The target is the Veg protein.

Target sequence: MATVQTLDKIRVSLERHIGKKILLKANKGRKQIITKEGILEKVYPSVFVIKLDDESNGYPRVSYSYSDLLTSNVKLQVFRDQDKLQIS

Starting nanobody, numbered sequentially along the chain: EVQLQASGGGLVQAGGSLRLSCAASRSSSSIIRTGWYRQAPGKQRELVASIFSSGSKLYPDSVKGRFAISRDNAENTVYLQMNSLKPEDTAVYYCNTVDVDFDDFWGQGTQVTVSS

In silico complex, binder last:
């Protein structure tokens, strides 16, 4: 399926950025938008995991599907030594 | 709408120091990152420092240990302290903010020239 190939390309792209600082913007439903700092911690076949920098309250890790990036339900900015990259 | 004013550039001899300022026109709690970039003639713009709302800071290896970014929330200003300057640091320096909607705002550049 073309959609499966597109999701696999997104996953492969994210694998190169494991461990890097990110900014996350996600629609949580019910008119709730979260915007958080974190680290791209892990990339799995069907989801990726962000470790959030907010350790005092709430949920230190969140996961999203690659379709969440494709549909822009989740946006990431990934920070490298020399540039930022936006994924989605 | 946030406007950014970058200042503090100038001519300095190698080994010298400069402090750049990026003043915001108004307070904005929606800013989640401020960054300093530089662009030399014929080169792509490159990130040289970031400070996040959490206080986390990032630097590329080319400036790590020589540049320090800091924030004064009372003055709505972000600073870049540049020490041990080298001729290769010569560039126009720009500040940029990213807000919670992932909108970018850019200041006008300030020229830094480091002579040997």
């Amino acid at each position: 399926m073309a959609t499966v190939q597109t999701l696999d390309k997104i996953r492969v792209s994210l694998e190169r950025h494991i461990g890097k600082k990110i900014l996350l913007k996600a629609n949580k439903g019910r008119k709730q938008i979260i915007t958080k700092e974190g680290i791209l911690e892990k990339v799995y076949p069907s989801v990726f995991v962000i470790k959030l920098d907010d350790e005092s309250n709430g949920y230190p890790r969140v996961s999203y599907s690659y379709s969440d990036l494709l549909t822009s339900n989740v946006k990431l900015q990934v920070f490298r030594d020399q540039d930022k990259l936006q994924i989605s | 709408e946030v406007q950014l004013q970058a200042s503090g550039g100038g001519l300095v001899q190698a080994g010298g120091s400069l402090r750049l300022s990026c003043a915001a026109s108004r307070s904005s709690s929606s800013i989640i990152r401020t960054g300093w970039y530089r662009q030399a003639p014929g080169k792509q713009r490159e990130l040289v420092a970031s400070i996040f709302s959490s206080g986390s800071k990032l630097y590329p290896d080319s400036v790590k240990g020589r540049f320090a970014i800091s924030r004064d929330n009372a003055e709505n200003t972000v600073y870049l302290q540049m020490n041990s300057l080298k001729p290769e640091d010569t560039a126009v320096y720009y500040c940029n903010t990213v807000d919670v909607d992932f909108d970018d705002f850019w200041g006008q550049g300030t020229q830094v020239t480091v002579s040997s």

All structures and outcomes described here were computed, and none was measured in an experiment.

The first round made the nanobody replacements I32K and D104E. Ile32, in CDR1, had rested against the target's Leu23 and Thr35, while Asp104, in CDR3, formed a salt bridge with the target's Lys84. Predicted binding improved, and the variant became the current lead. Lys32 kept both contacts and added a hydrogen bond to the backbone of Thr35, whereas Glu104 only grazed the target's Gln77. Lysine can pack with its hydrocarbon stem and donate a hydrogen bond from its tip, which may have helped, though the paired replacements could not be credited separately.

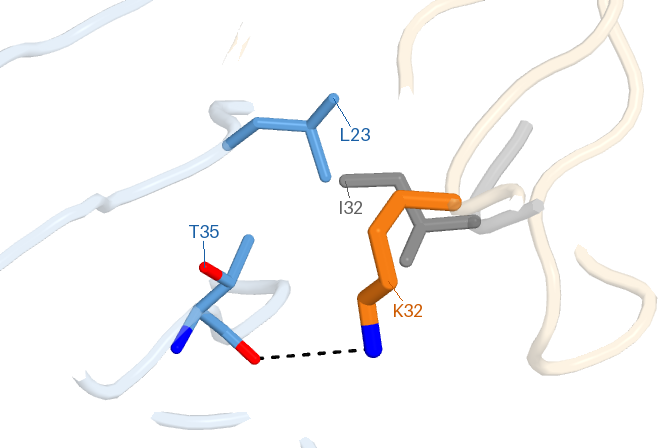
I32K beside the target's Leu23 and Thr35, with the old side chain gray, the new one orange and target residues blue. Dashes in these pictures mark polar contacts in a single prediction; some don't hold up in repeat predictions, and the text doesn't count them.

Next came F52Y and S54R, both in CDR2. Phe52 lay against the target's Lys21, Leu23, Glu37 and Phe79, and Ser54 hydrogen-bonded to Glu37 through both backbone and side chain. Computed binding went down sharply, and no reliable binding arrangement emerged. An added hydroxyl or a long arginine could each have crowded this patch, even though arginine's charge complements glutamate.

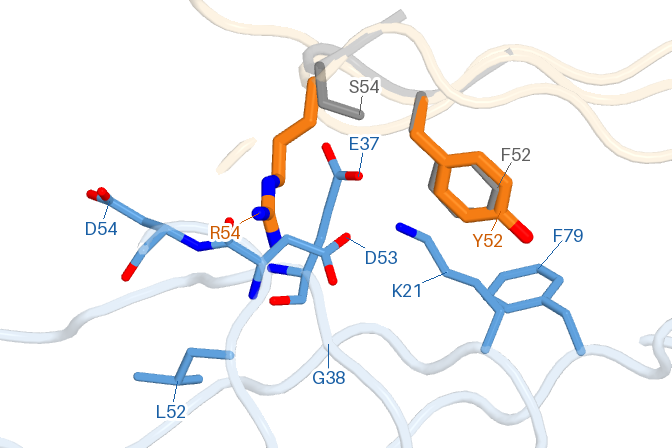
F52Y and S54R overlaid on the lead's pose, near target residues including Lys21, Glu37 and Phe79.

S56G and Y59R altered CDR2 residues at the fringe of the interface. Ser56 brushed the target's Lys21, Glu37 and Asp53, and Tyr59 made faint contact with its Asp81. Predicted binding was reduced, and the pair was dropped. The model could not place this variant with confidence, and such light contacts did little to explain why. Glycine's flexibility or the loss of the tyrosine ring may have unsettled the nanobody itself.

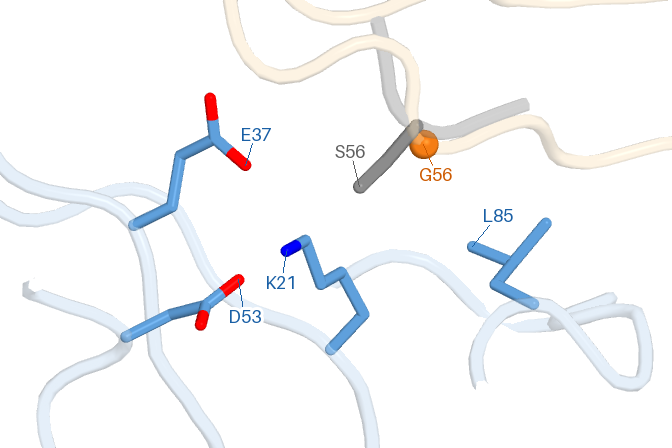
S56G with the target's Lys21, Glu37, Asp53 and Leu85.

The following round combined F52I with D101E. Phe52 sat on the patch around the target's Leu23 and Phe79, and Asp101, in CDR3, used its backbone to hydrogen-bond with the target's Lys25. There was a large drop in computed binding, with no dependable model of the complex. Glutamate could in principle keep a backbone bond, so suspicion fell more on isoleucine, which is hydrophobic but lacks a broad, flat face.

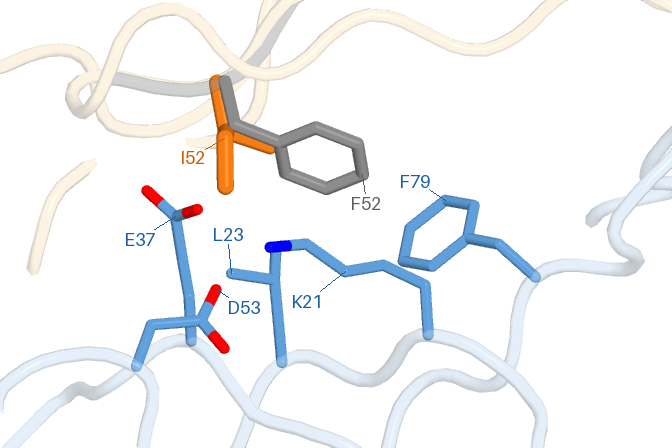
F52I superimposed on the lead's pose, among the target's Lys21, Leu23, Glu37 and Phe79.

F102Y was then tried alone. Phe102, in CDR3, nestled among the target's Leu23, Leu24, Lys25, Thr35, Lys75, Leu76 and Gln77. Predicted binding was greatly reduced, and the variant's position on the target became uncertain. Since tyrosine differs only by a hydroxyl, the site probably had no room for that group or no partner for it. Burying a polar group costs its hydrogen bonds to water.

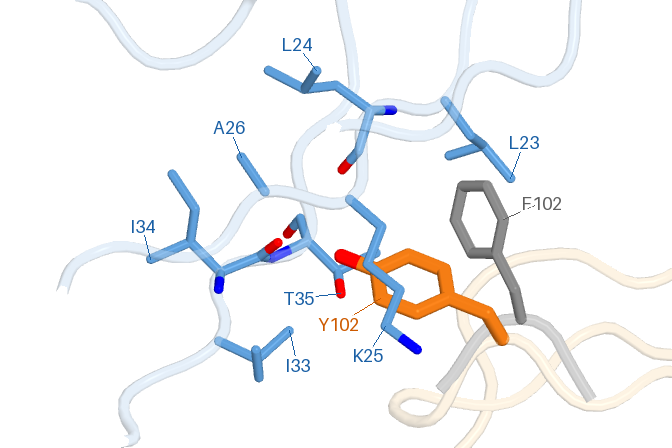
F102Y laid onto the lead's pose, near the target's Leu23, Leu24, Lys25 and Thr35.

Another round paired R33Y with S54D. Arg33, in CDR1, leaned on the target's Leu23 and Phe79, while Ser54 was bonded to the target's Glu37. Computed binding went down steeply, leaving no trustworthy structure to inspect. Aspartate would have put a negative charge beside Glu37 and removed a hydrogen-bond donor. That was a plausible cause, but the tyrosine's share remained unknown.

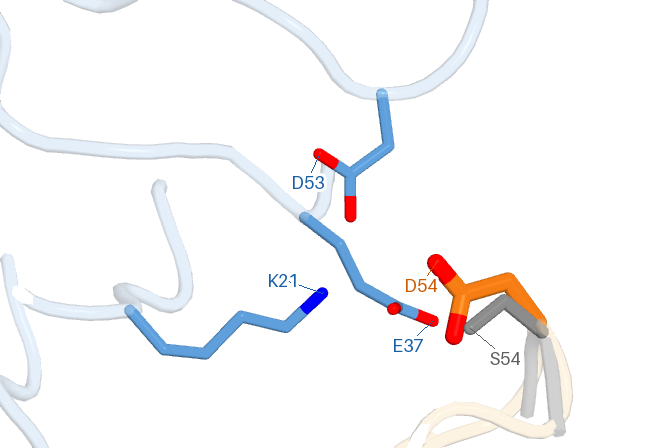
S54D overlaid on the lead's pose, with the target's Lys21, Glu37 and Asp53.

S53A removed a hydroxyl from CDR2, where Ser53 had been hydrogen-bonding to the target's Glu37. Computed binding went up, and this design took over as the current lead. Ala53 bonded to Glu37 through its backbone, so the hydroxyl appeared dispensable. Alanine may have let the loop settle with its backbone facing the carboxylate. The gain came even though the nanobody's Arg33 now lay close to the target's Lys84, another positive charge.

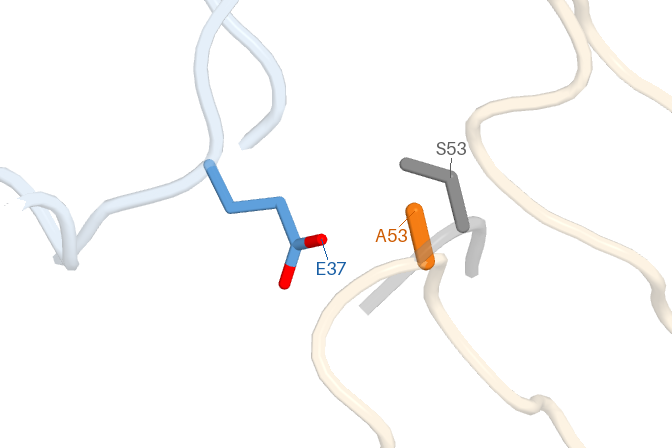
S53A next to the target's Glu37.

F52W and F102Y were introduced together. Phe52 covered the target's Lys21, Leu23, Glu37 and Phe79, and Phe102 occupied the site between its Lys25 and Gln77. Predicted binding was much reduced, and no convincing complex formed in the model. F102Y had already been enough to cause such a loss, so the round said little about tryptophan at position 52.

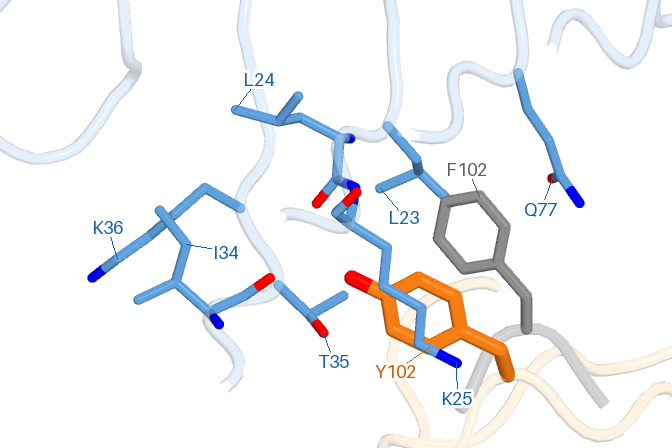
F102Y superimposed on the lead's pose, with the target's Leu23, Lys25, Thr35 and Gln77.

L58Y placed an aromatic ring in CDR2, where Leu58 touched the target's Lys21 and Phe79. Computed binding went down, so leucine stayed. Tyr58 lay against the target's Asp81 instead, giving up both earlier contacts. The nanobody's Asp61 was no longer close to the like-charged Asp81, but any relief was evidently too small. The ring was probably too large for the space leucine had filled.

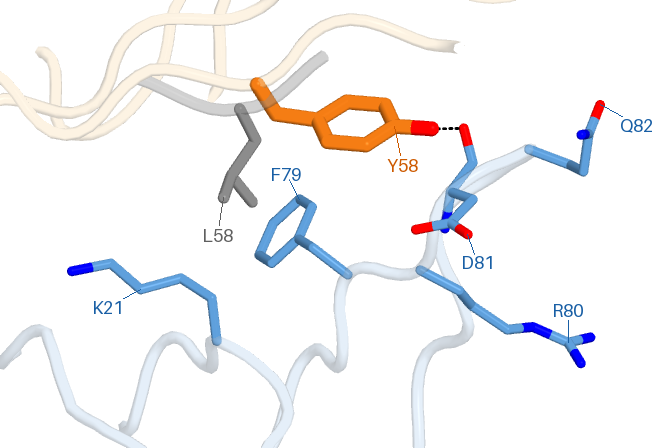
L58Y with the target's Lys21, Phe79 and Asp81.

The next variant carried L58V and F102Y. Leu58 spanned the target's Lys21 and Phe79, and Phe102 sat against the strands bearing its Leu23, Thr35 and Leu76. The result was a severe reduction in predicted binding, without a credible placement on the target. Valine's shorter reach may have cost some packing, but Tyr102 could account for the result by itself.

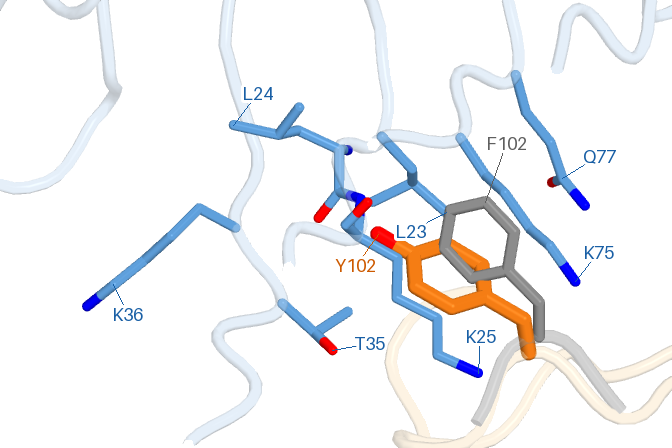
F102Y laid onto the lead's pose, among the target's Leu23, Lys25, Thr35, Lys75 and Gln77.

E104D restored the starting residue at that CDR3 position. In the current lead, Glu104 had come to form a salt bridge with the target's Lys84. Predicted binding was essentially unchanged, and the lead kept its glutamate. Asp104 made the same bridge, presumably because a flexible lysine can reach either acid. In hindsight, this pointed to I32K as the likelier source of the first round's gain.

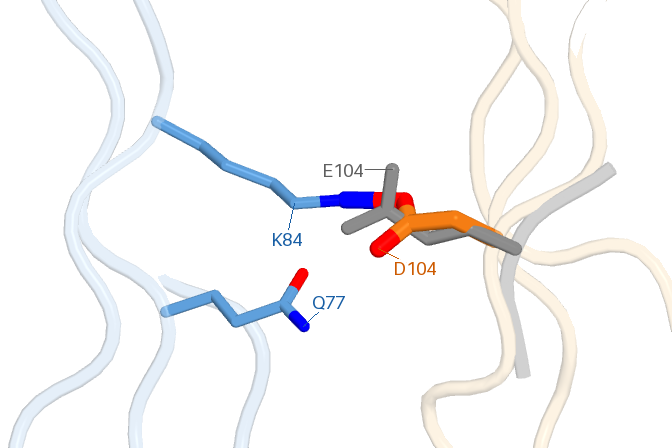
E104D beside the target's Gln77 and Lys84.

S56Y was then coupled with F102T. Ser56 only skimmed the target's Lys21, Glu37 and Asp53, whereas Phe102 made broad contact around its Leu23, Lys25 and Leu76. Computed binding went far down, and the model found no arrangement it could trust. A small, polar threonine would leave much of the ring's site empty, although added bulk at position 56 might also have interfered.

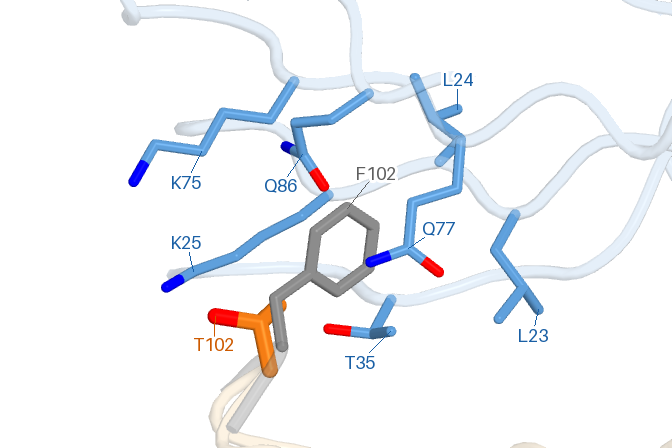
F102T overlaid on the lead's pose, near the target's Leu23, Lys25, Thr35 and Gln77.

The single replacement F52N exchanged a ring for an amide at the spot bordered by the target's Lys21, Leu23, Glu37 and Phe79. Predicted binding was heavily reduced, with the binding geometry left unresolved. This time the loss belonged to position 52 alone. Asparagine probably could not cover the hydrophobic surface offered by Leu23, Phe79 and the stems of the charged residues.

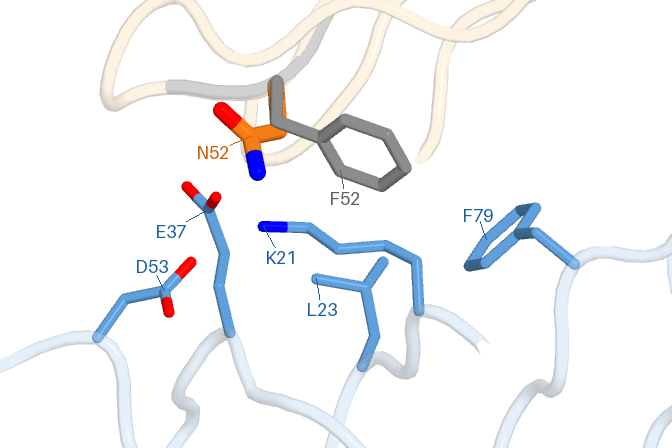
F52N superimposed on the lead's pose, with the target's Lys21, Leu23, Glu37 and Phe79.

L58I and V100D followed. Leu58 contacted the target's Lys21 and Phe79, while Val100, in CDR3, both rested on the target's Thr35 and hydrogen-bonded to it through the backbone. Computed binding went down, and neither replacement was kept. Ile58 touched only Lys21, and Asp100 retained the backbone bond but lost the packing. A new contact between the nanobody's Pro60 and the target's Asp81 did not compensate. Thinner hydrophobic contact at either position may have been responsible.

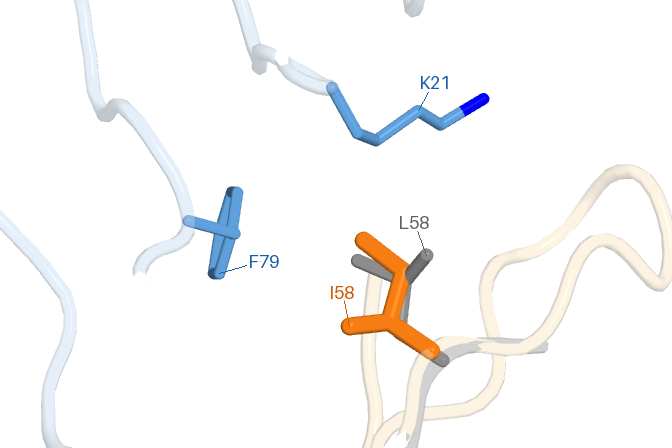
L58I with the target's Lys21 and Phe79.

S54N was tested by itself, enlarging the serine whose backbone and hydroxyl both engaged the target's Glu37. It brought a large reduction in predicted binding, and the complex could not be modelled reliably. Asparagine can also donate hydrogen bonds, so size and geometry seemed to matter more than polarity alone. That reading also fitted the earlier losses with arginine and aspartate here.

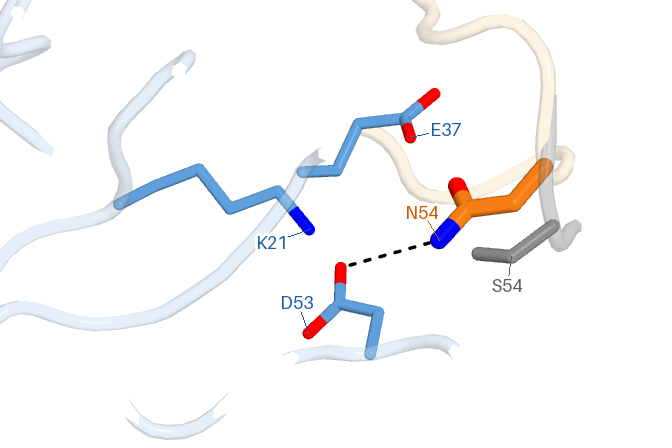
S54N laid onto the lead's pose, beside the target's Lys21, Glu37 and Asp53.

R33F replaced the CDR1 arginine that lay on the target's Leu23 and Phe79 and near its Lys84. Predicted binding was greatly improved, making this variant the current lead. Phe33 packed against Phe79, though no longer against Leu23. Elsewhere, the nanobody's Asn96 gained a hydrogen bond to Lys84, and its framework residues Leu47 and Pro60 settled against the target's Gln82 and Asp81, respectively. Removing charge repulsion while supplying an aromatic partner for Phe79 probably allowed a closer fit. The earlier loss with R33Y and S54D may therefore have come from the aspartate, although tyrosine was never tried alone here.

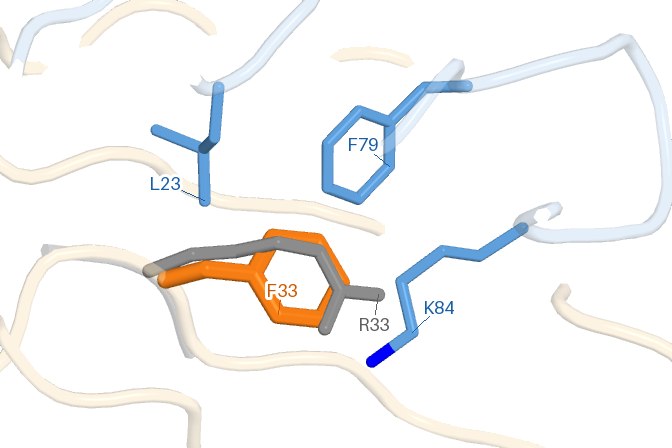
R33F with the target's Leu23, Phe79 and Lys84.

L58Y and E104D were then applied together. In this lead, Leu58 touched just the target's Lys21, and Glu104 was salt-bridged to its Lys84. Computed binding went down by a wide margin, no secure placement was found, and the lead stood. Their separate trials made tyrosine the likelier cause, but the loss was larger than either had suggested. Perhaps the fit around Phe33 left less room for adjustment.

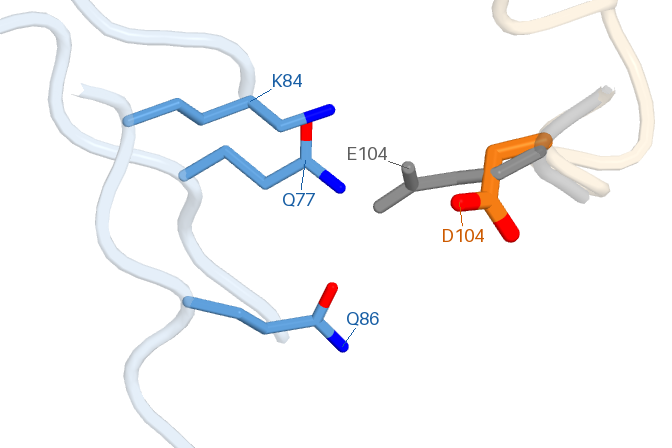
E104D overlaid on the lead's pose, near the target's Gln77, Lys84 and Gln86.

The best design overall carried I32K, R33F, S53A and D104E. Its predicted binding was much improved over the start, and its interface was modelled with confidence.

Final nanobody sequence: EVQLQASGGGLVQAGGSLRLSCAASRSSSSIKFTGWYRQAPGKQRELVASIFASGSKLYPDSVKGRFAISRDNAENTVYLQMNSLKPEDTAVYYCNTVDVDFDEFWGQGTQVTVSS

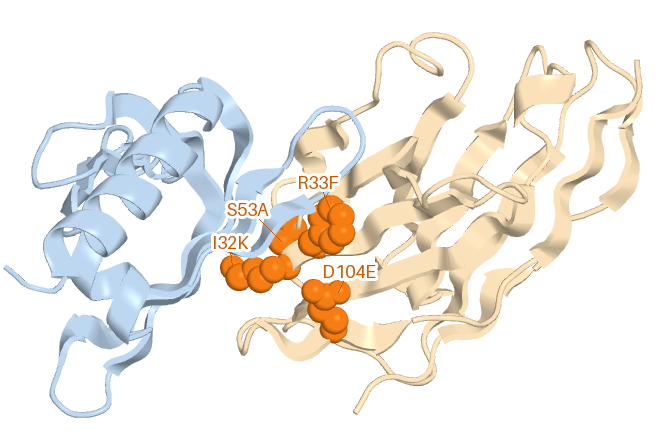
The final complex, with the target pale blue, the nanobody pale orange and side chains that differ from the start as orange spheres.

Against this target, the predictions favored phenylalanine at nanobody positions 33, 52 and 102, covering the strand surface around the target's Leu23, Phe79 and Leu76. They favored small residues facing the target's Glu37, with Ala53 offering its backbone and Ser54 both backbone and hydroxyl. Leucine suited position 58 beside the target's Lys21, and either acid at 104 could pair with its Lys84. Lys32 packed on the target's Leu23 and Thr35, although its early hydrogen bond was absent from the final model. Backbone bonds from nanobody positions 47, 100 and 101 to the target's Gln82, Thr35 and Lys25, respectively, supported the modelled interface. The predictions argued against polar replacements at 52 or 102, even a single added hydroxyl at 102, against larger side chains at 54 or 58, and against a positive charge at 33 next to the target's Lys84.